# A nanobody against a DinB-like domain-containing protein

The surface that this nanobody covers on its target, a DinB-like domain-containing protein, consists mainly of a helix face and a neighbouring loop. The helix carries hydrophobic side chains flanked by charged ones, while the loop offers exposed backbone. All structures and binding outcomes described here are computed, not measured.

Target sequence: MLDIVNEIRKAFNGDAWHGNHVMQTLNNVQPENAFKHFSQNAHSIAEIALHLTSWTEEVSSRLSGNLAVEPEMGDWPAVSEKSPQAWEKIIFNFKIANEELIRLCENIKPNQWNDATKDERNDLGTGVTNAELLNGLIQHHAYHSGQIAILSKF

Starting nanobody: QWQLVESGGGLVQAGGSLRLSCTASGFTFSSYYLGWYRQTAGNEREWVAWIGILGASIYADSVKGRFTISRDNAKNTVYLQMNSLKPEDTAVYYCAAMRWNYDTGDIEEYWGQGTPVTVSS

Co-folded model of the target and the binder:
């Protein structure tokens, strides 16, 4: 049986079977590169990191029983301060958001993982299951970690 | 106008305990990440602990197992319980609050004035 809470731990800061976990990928970024846009309309590493934090917080909200909405931080939060100190804060926020998610998930009972989330876009007012939601976030972490890893090499 | 006011600092013997408090006003406390930093003379400010909106906490390695950060949203107060204090914990301790400003994309960051802690041997 797949332990989905352990799978988010692996993606966040554990041994992911596909390679480096997200925290290792973020910690390998040189602060001076975090804010570079390698194309005029492409997101920077910092914007991707905030996007990850934003959706991690929204997933935590949905797992807590709240209605599925756009993340409170926004889908793609803007970045105005571009210092090494701002990069450190972005990393800390991502770390705390995932620690809060993991704490929440550890309190979800096994029989609750198949419960539906609340989502007004469905006529029944139900979304995907809690397990499907968290699995989607695990995939989202891996997807964007790959983007960050490539961008960090330029 | 916002405020962050630290209290609870002072002189304590090594091995002793102190509880720092930081009371906020002028902003929506419950929507902010909260933290404690410390600074010794001639050095950069050192991170000590952070606590998230839902109460998850992270600590610097130097204080793990000895310090506990907590928050009470009803009292707009963040705490740092410091146990098993060592002379090297001597510093000015600052509380901080941080949130993303969704309108501007800036980091909203507030700092207290600091409260001194001296740990004598």
């Amino acid at each position: 049986m797949l332990d989905i809470v352990n799978e988010i731990r692996k993606a966040f800061n554990g041994d992911a079977w596909h390679g480096n976990h997200v925290m290792q990928t973020l910690n390998n970024v040189q602060p001076e590169n975090a804010f570079k846009h390698f194309s005029q309309n492409a997101h920077s590493i910092a914007e991707i990191a905030l996007h990850l934090t934003s959706w991690t917080e929204e997933v935590s909200s949905r797992l807590s029983g709240n209605l599925a909405v756009e993340p409170e931080m926004g889908d793609w939060p803007a970045v105005s301060e571009k210092s090494p100190q701002a990069w450190e804060k972005i990393i800390f926020n991502f770390k705390i958001a995932n620690e809060e998610l993991i704490r929440l998930c550890e309190n979800i009972k096994p029989n609750q993982w198949n419960d539906a989330t609340k989502d007004e876009r469905n006529d029944l007012g139900t979304g995907v299951t809690n397990a499907e939601l968290l699995n989607g976030l695990i995939q989202h972490h891996a997807y964007h970690s790959g983007q960050i890893a490539i961008l960090s090499k330029f | 106008q916002w405020q962050l006011v630290e209290s609870g600092g002072g002189l304590v013997q090594a091995g002793g305990s102190l509880r720092l408090s930081c009371t906020a006003s002028g902003f929506t406390f419950s929507s902010y990440y909260l933290g404690w930093y410390r600074q010794t003379a001639g050095n950069e400010r050192e991170w000590v602990a952070w606590i998230g909106i839902l109460g998850a906490s992270i600590y610097a390695d130097s204080v793990k197992g000895r310090f506990t950060i907590s928050r009470d949203n009803a009292k707009n107060t963040v705490y740092l319980q410091m146990n098993s204090l060592k002379p090297e914990d001597t510093a000015v301790y600052y509380c901080a609050a941080m949130r993303w400003n969704y309108d501007t994309g800036d980091i909203e960051e507030y700092w207290g004035q600091g409260t001194p802690v001296t740990v004598s041997s």

Residues are numbered sequentially along each chain, not by an antibody scheme. Each design is made from and compared with the reference, the best design so far, which at first is the starting nanobody.

## CDR2 against the helix

The first change, Ala56Ser, alters a CDR2 residue that rests against target Glu99 and Glu100 and hydrogen-bonds to the latter through its backbone. Computed binding goes down sharply. No reliable pose emerges, so the cause is uncertain, but a hydroxyl may be hard to accommodate here.

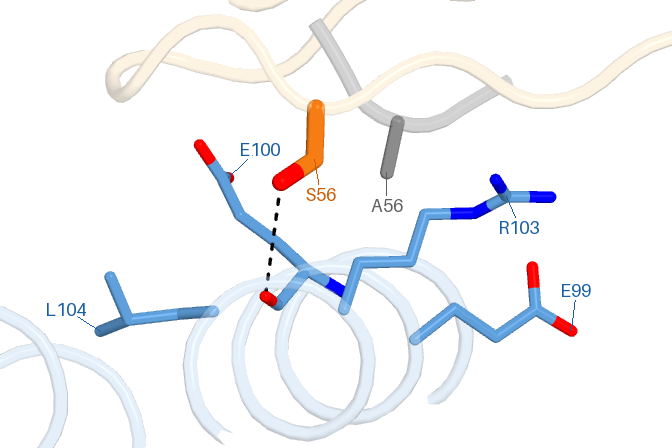
Ala56Ser beside target Glu99, Glu100 and Arg103, with the old side chain gray, the new one orange and target residues blue. These views use one predicted model apiece and draw its polar contacts as dashes; the discussion ignores those that don't recur across predictions.

Gly52Tyr + Ala56Arg replaces the same alanine and a glycine that grazes target Ile96 and Glu100. Computed binding again goes far down, and the binder cannot be placed with confidence. Two bulky side chains probably hold CDR2 away from the helix.

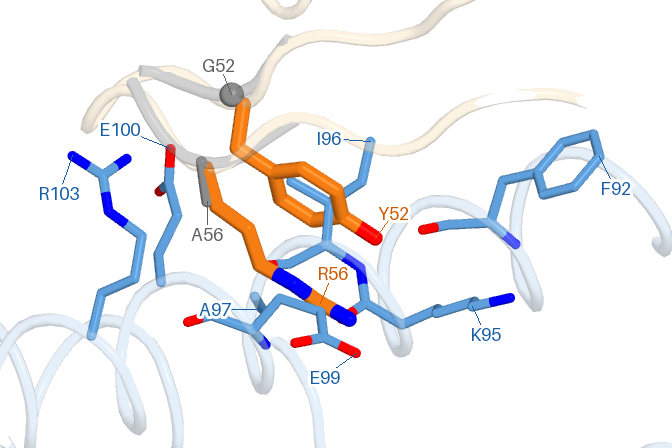
Gly52Tyr + Ala56Arg laid onto the earlier pose, near target Ile96, Glu99 and Glu100.

## CDR3 and CDR2 along the helix face

Ile107Trp alters a CDR3 residue lying against target Ala86 and Lys89. Computed binding goes up, and this design becomes the reference. The tryptophan covers target Lys89 and Asn93, and its broad ring plausibly outweighs losses elsewhere, including the hydrogen bond from binder Asp106 to target Ser80.

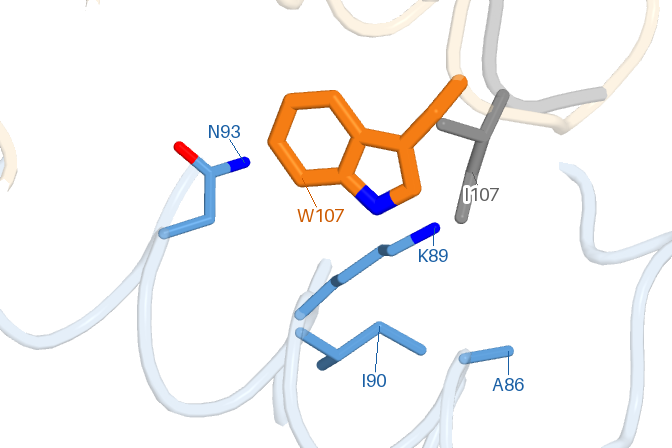
Ile107Trp among target Ala86, Lys89, Ile90 and Asn93.

In Ala56Glu + Glu109Ala, the old residues supply packing against target Glu99 and Glu100 and a salt bridge to target Lys89, respectively. Computed binding goes down steeply, with no dependable pose. Crowding an acid against two acids could be responsible, as could removing the bridge.

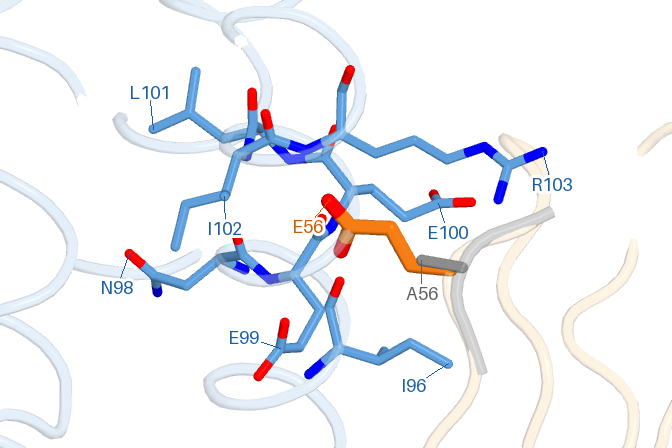
Ala56Glu laid onto the earlier pose, near target Glu99, Glu100 and Arg103.

Leu54Gly + Trp107Phe replaces the tryptophan on target Lys89 and Asn93, and a leucine that touches target Glu100 and bonds through its backbone to Glu100 and Arg103. Computed binding goes down a long way. Gly54 keeps only the bond to target Glu100, and Phe107 only the contact with Lys89, suggesting that the smaller residues cover too little helix.

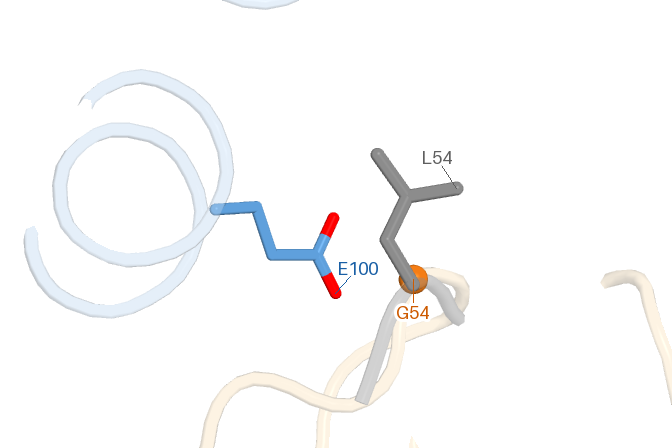
Leu54Gly beside target Glu100.

Tyr102Lys + Glu109Asp changes a tyrosine resting on target Met73 and the acid paired with target Lys89. Computed binding goes up markedly, and both changes enter the reference. Both contacts persist, and binder Trp50 now also reaches target Lys89. A shorter acid may draw that lysine closer, while the new lysine may suit nearby target Glu72, but neither change can be credited alone.

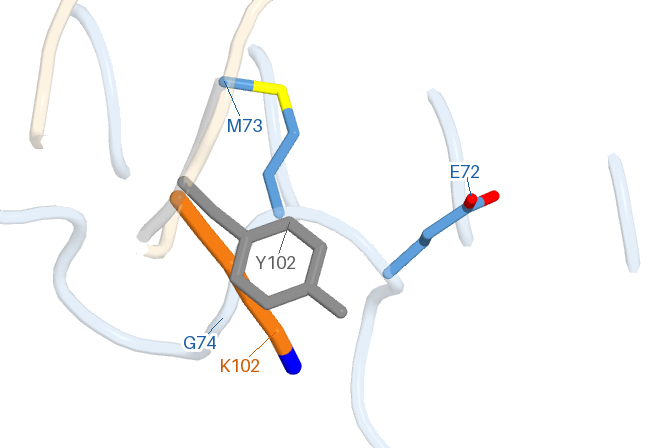
Tyr102Lys beside target Glu72, Met73 and Gly74.

## Around target Glu100

Gly52Val adds a branched side chain where the binder just brushes target Ile96 and Glu100. Computed binding goes down heavily, and no trustworthy pose results. Even valine appears too large here.

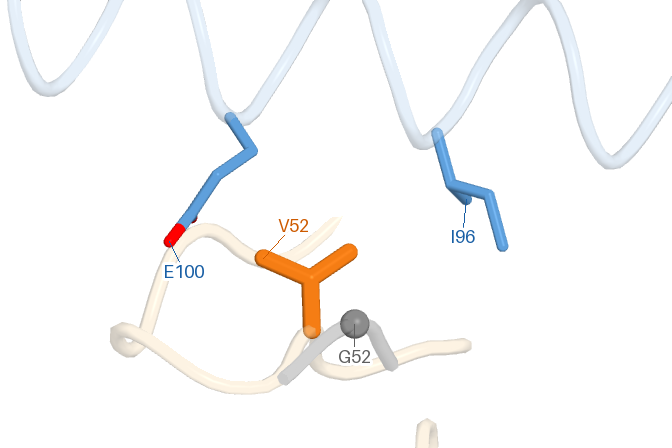
Gly52Val near target Ile96 and Glu100.

Gly55Glu + Trp107Thr alters a glycine whose backbone bonds to target Glu100, along with the ring covering target Lys89 and Asn93. Computed binding goes far down. Glu55 keeps the backbone bond and Thr107 hydrogen-bonds to target Lys89, but the ring's packing is gone. That loss, or repulsion from target Glu100, may explain the result.

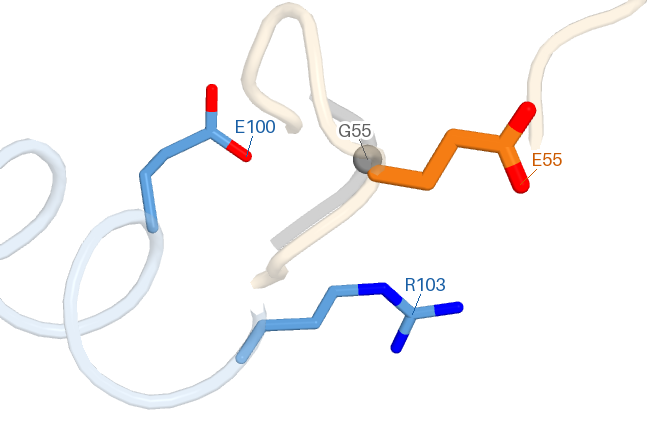
Gly55Glu near target Glu100 and Arg103.

Leu54Arg + Lys102Ile exchanges side chains that lie on target Glu100 and Met73, respectively. Computed binding goes down. Arg54 reproduces the leucine's contacts without adding a salt bridge, while Ile102 leaves target Met73 and only skims Glu72 and Gly74. A looser hold on the loop is a possible cause.

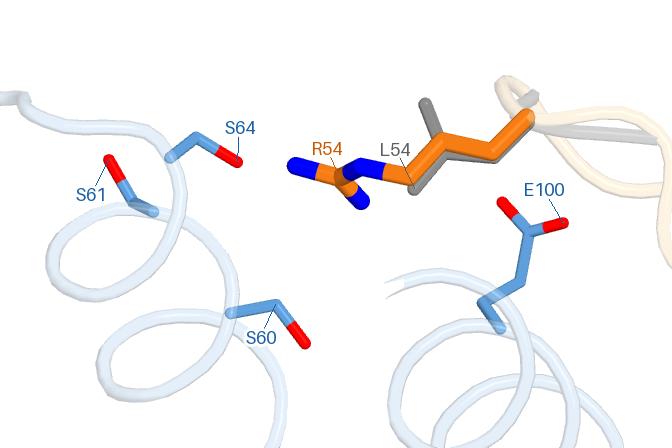
Leu54Arg near target Ser60, Ser61, Ser64 and Glu100.

Gly52Lys puts a long, positive side chain at the point of glancing contact with target Ile96 and Glu100. Computed binding goes down sharply. The lysine forms a salt bridge with target Glu88, but in a different pose, which suggests that the original arrangement has no room for it.

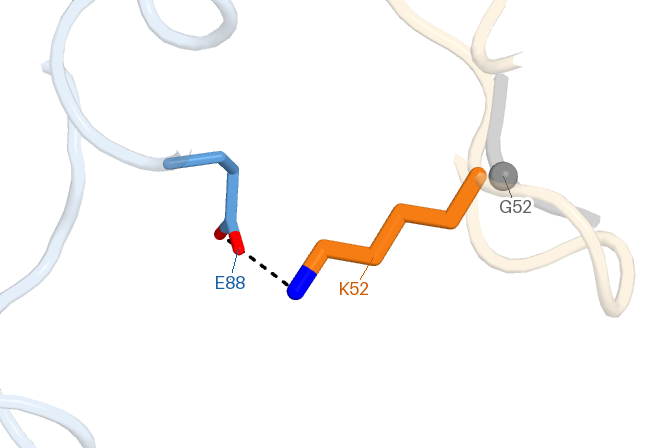
Gly52Lys and target Glu88, with the old binder laid onto the new pose.

## CDR1 and the loop around target Ser80

Tyr33Asp + Asp106Tyr replaces a CDR1 tyrosine that hydrogen-bonds to target Glu57 and Asn93 and touches Ile96, and a CDR3 acid close to target Glu81. Computed binding goes up, making this the reference. Asp33 has little contact, but Tyr106 lies against target Ser80 and Glu81, and binder Trp100 gains contacts with target Val79 and the Ala78 backbone. Trading charge repulsion for packing probably helps, although the two changes are not tested separately.

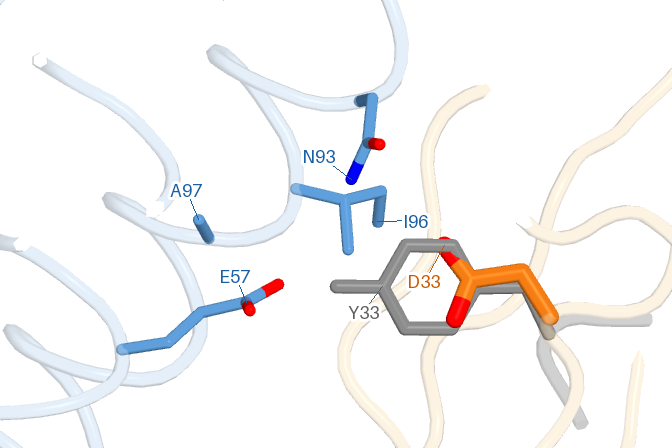
Tyr33Asp near target Glu57, Asn93 and Ile96.

Gly105Arg + Tyr106Phe alters two neighbours on target Ser80 and Glu81, where the glycine bonds backbone to backbone and the tyrosine provides packing. Computed binding goes down greatly. Arg105 reaches target Ala78 and both residues retain Ser80, but neither holds Glu81. The close fit to this loop may depend on glycine's flexibility, tyrosine's hydroxyl or both.

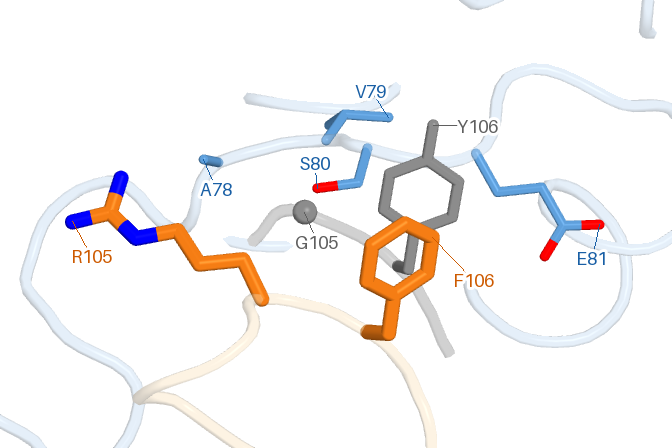
Gly105Arg + Tyr106Phe along target Ala78, Val79, Ser80 and Glu81.

Thr104Gly removes the side chain of a residue whose backbone bonds to target Ser80. Computed binding stays about level, and the reference keeps its threonine. The bond survives amid some shifts in nearby contacts, so the side chain seems to contribute little.

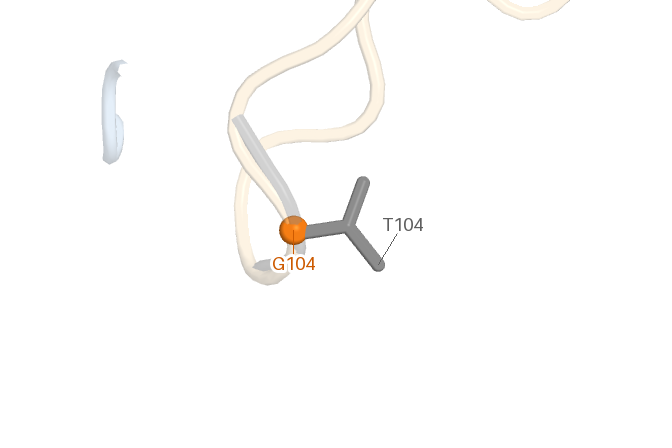
Thr104Gly, with no target residue near enough to be drawn.

## Across helix and loop

Leu54Tyr + Tyr106Leu changes the leucine on target Glu100 and the tyrosine on target Ser80 and Glu81. Computed binding goes down steeply. Tyr54 adds contacts with target Arg103 and Leu104, but Leu106 loses target Glu81, and binder Trp50 leaves target Lys89 and Asn93. Gains at the edge apparently cannot offset these losses.

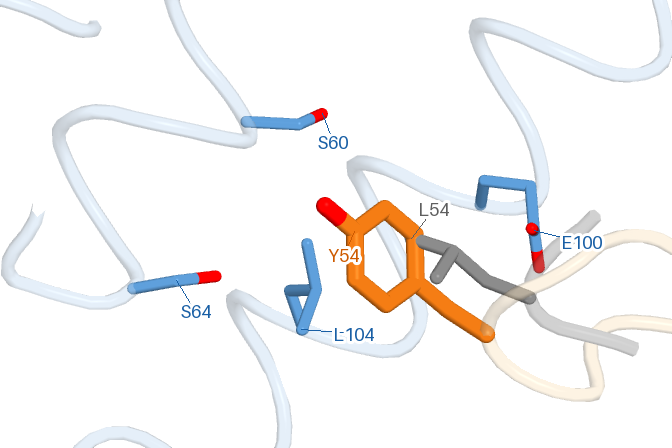
Leu54Tyr near target Ser60, Ser64, Glu100 and Leu104.

Asp33Gly + Lys102Arg replaces an acid that skims target Asn93 and Ile96, and a lysine that lies along target Glu72, Met73 and Pro77 and pairs with the Ala78 backbone. Computed binding goes far down. Gly33 makes no lasting contact. Arg102 keeps target Met73 and Ala78 and bonds to the Glu72 backbone, but loses Pro77. Binder Trp50 and Trp107 also lose packing, so either change may disturb the wider fit.

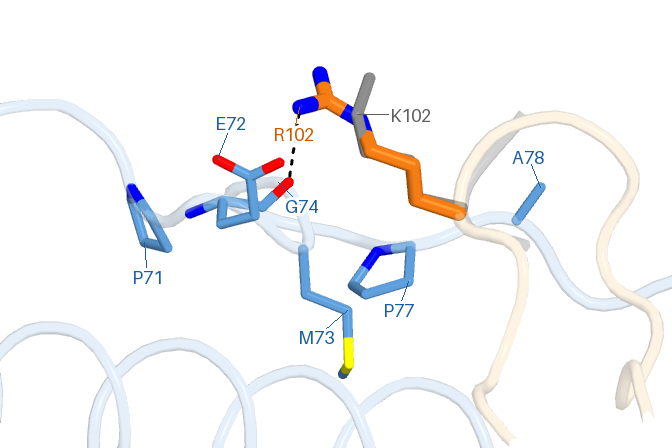
Lys102Arg beside target Glu72, Met73, Pro77 and Ala78.

Gly55Asp + Trp107Phe alters a glycine bonded to target Glu100 and Arg103, and a tryptophan that now spans target Glu81, Ala86, Lys89, Ile90 and Asn93. Computed binding goes down by a wide margin. Asp55 keeps only target Arg103, perhaps because Glu100 repels it. Phe107 loses target Glu81 and Ala86, consistent with a smaller ring that lacks the indole NH for bonding to the Ala86 backbone.

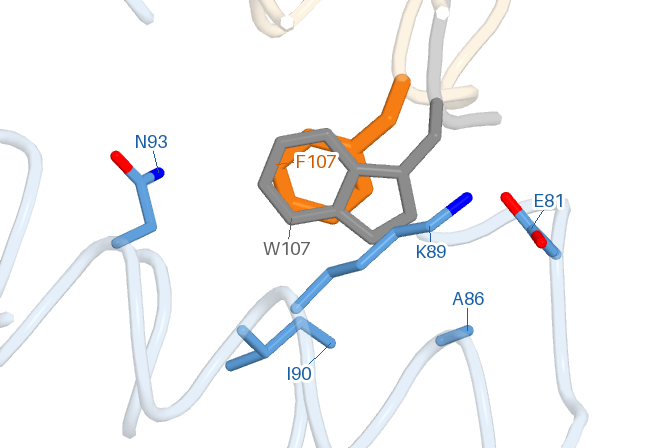
Trp107Phe among target Glu81, Ala86, Lys89, Ile90 and Asn93.

Ser57Leu + Gly105Asn replaces a serine that grazes target Ile96 and the glycine paired with the backbone of target Ser80 and Glu81. Computed binding goes down. Leu57 finds no steady partner, while Asn105 touches target Ala78 and keeps Ser80 but loses Glu81. Arginine behaves likewise here, suggesting that a side chain distorts the pairing.

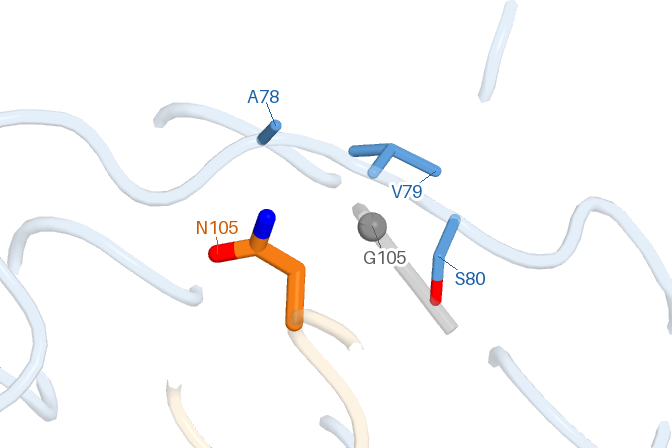
Gly105Asn beside target Ala78, Val79 and Ser80.

## The whole interface

The best design overall carries Tyr33Asp + Tyr102Lys + Asp106Tyr + Ile107Trp + Glu109Asp. Its computed binding is far above that of the starting nanobody, and its interface is predicted with confidence.

Final nanobody: QWQLVESGGGLVQAGGSLRLSCTASGFTFSSYDLGWYRQTAGNEREWVAWIGILGASIYADSVKGRFTISRDNAKNTVYLQMNSLKPEDTAVYYCAAMRWNKDTGYWEDYWGQGTPVTVSS

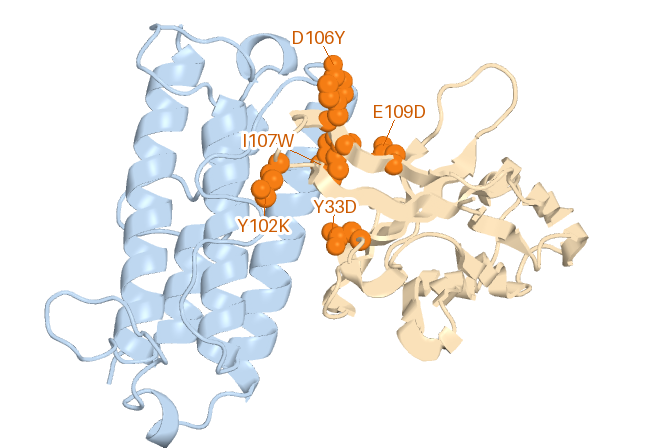
The final complex, with the target pale blue, the binder pale orange and side chains that differ from the start as orange spheres.

Along the target helix, the predictions favor hydrophobic cover from binder Trp47, Trp50 and Ile58 around target Phe92 and Ile96. They also favor tryptophan at binder position 107 and an acid at 109 to pair with target Lys89. CDR2 holds target Glu100 and Arg103 largely through its backbone and fares best with Gly52 and Ala56. Leu54 and Gly55 also appear worth keeping, though they are varied only in paired changes.

Along the target loop, where the evidence also comes mostly from pairs, the predictions favor binder Lys102, Gly105 for backbone pairing and Tyr106 against target Glu81, with binder Trp100 bridging loop and helix. They disfavor larger side chains at binder positions 52, 56 and 105, acids at 55 and 56 facing the target's glutamates, and anything smaller than tryptophan at 107.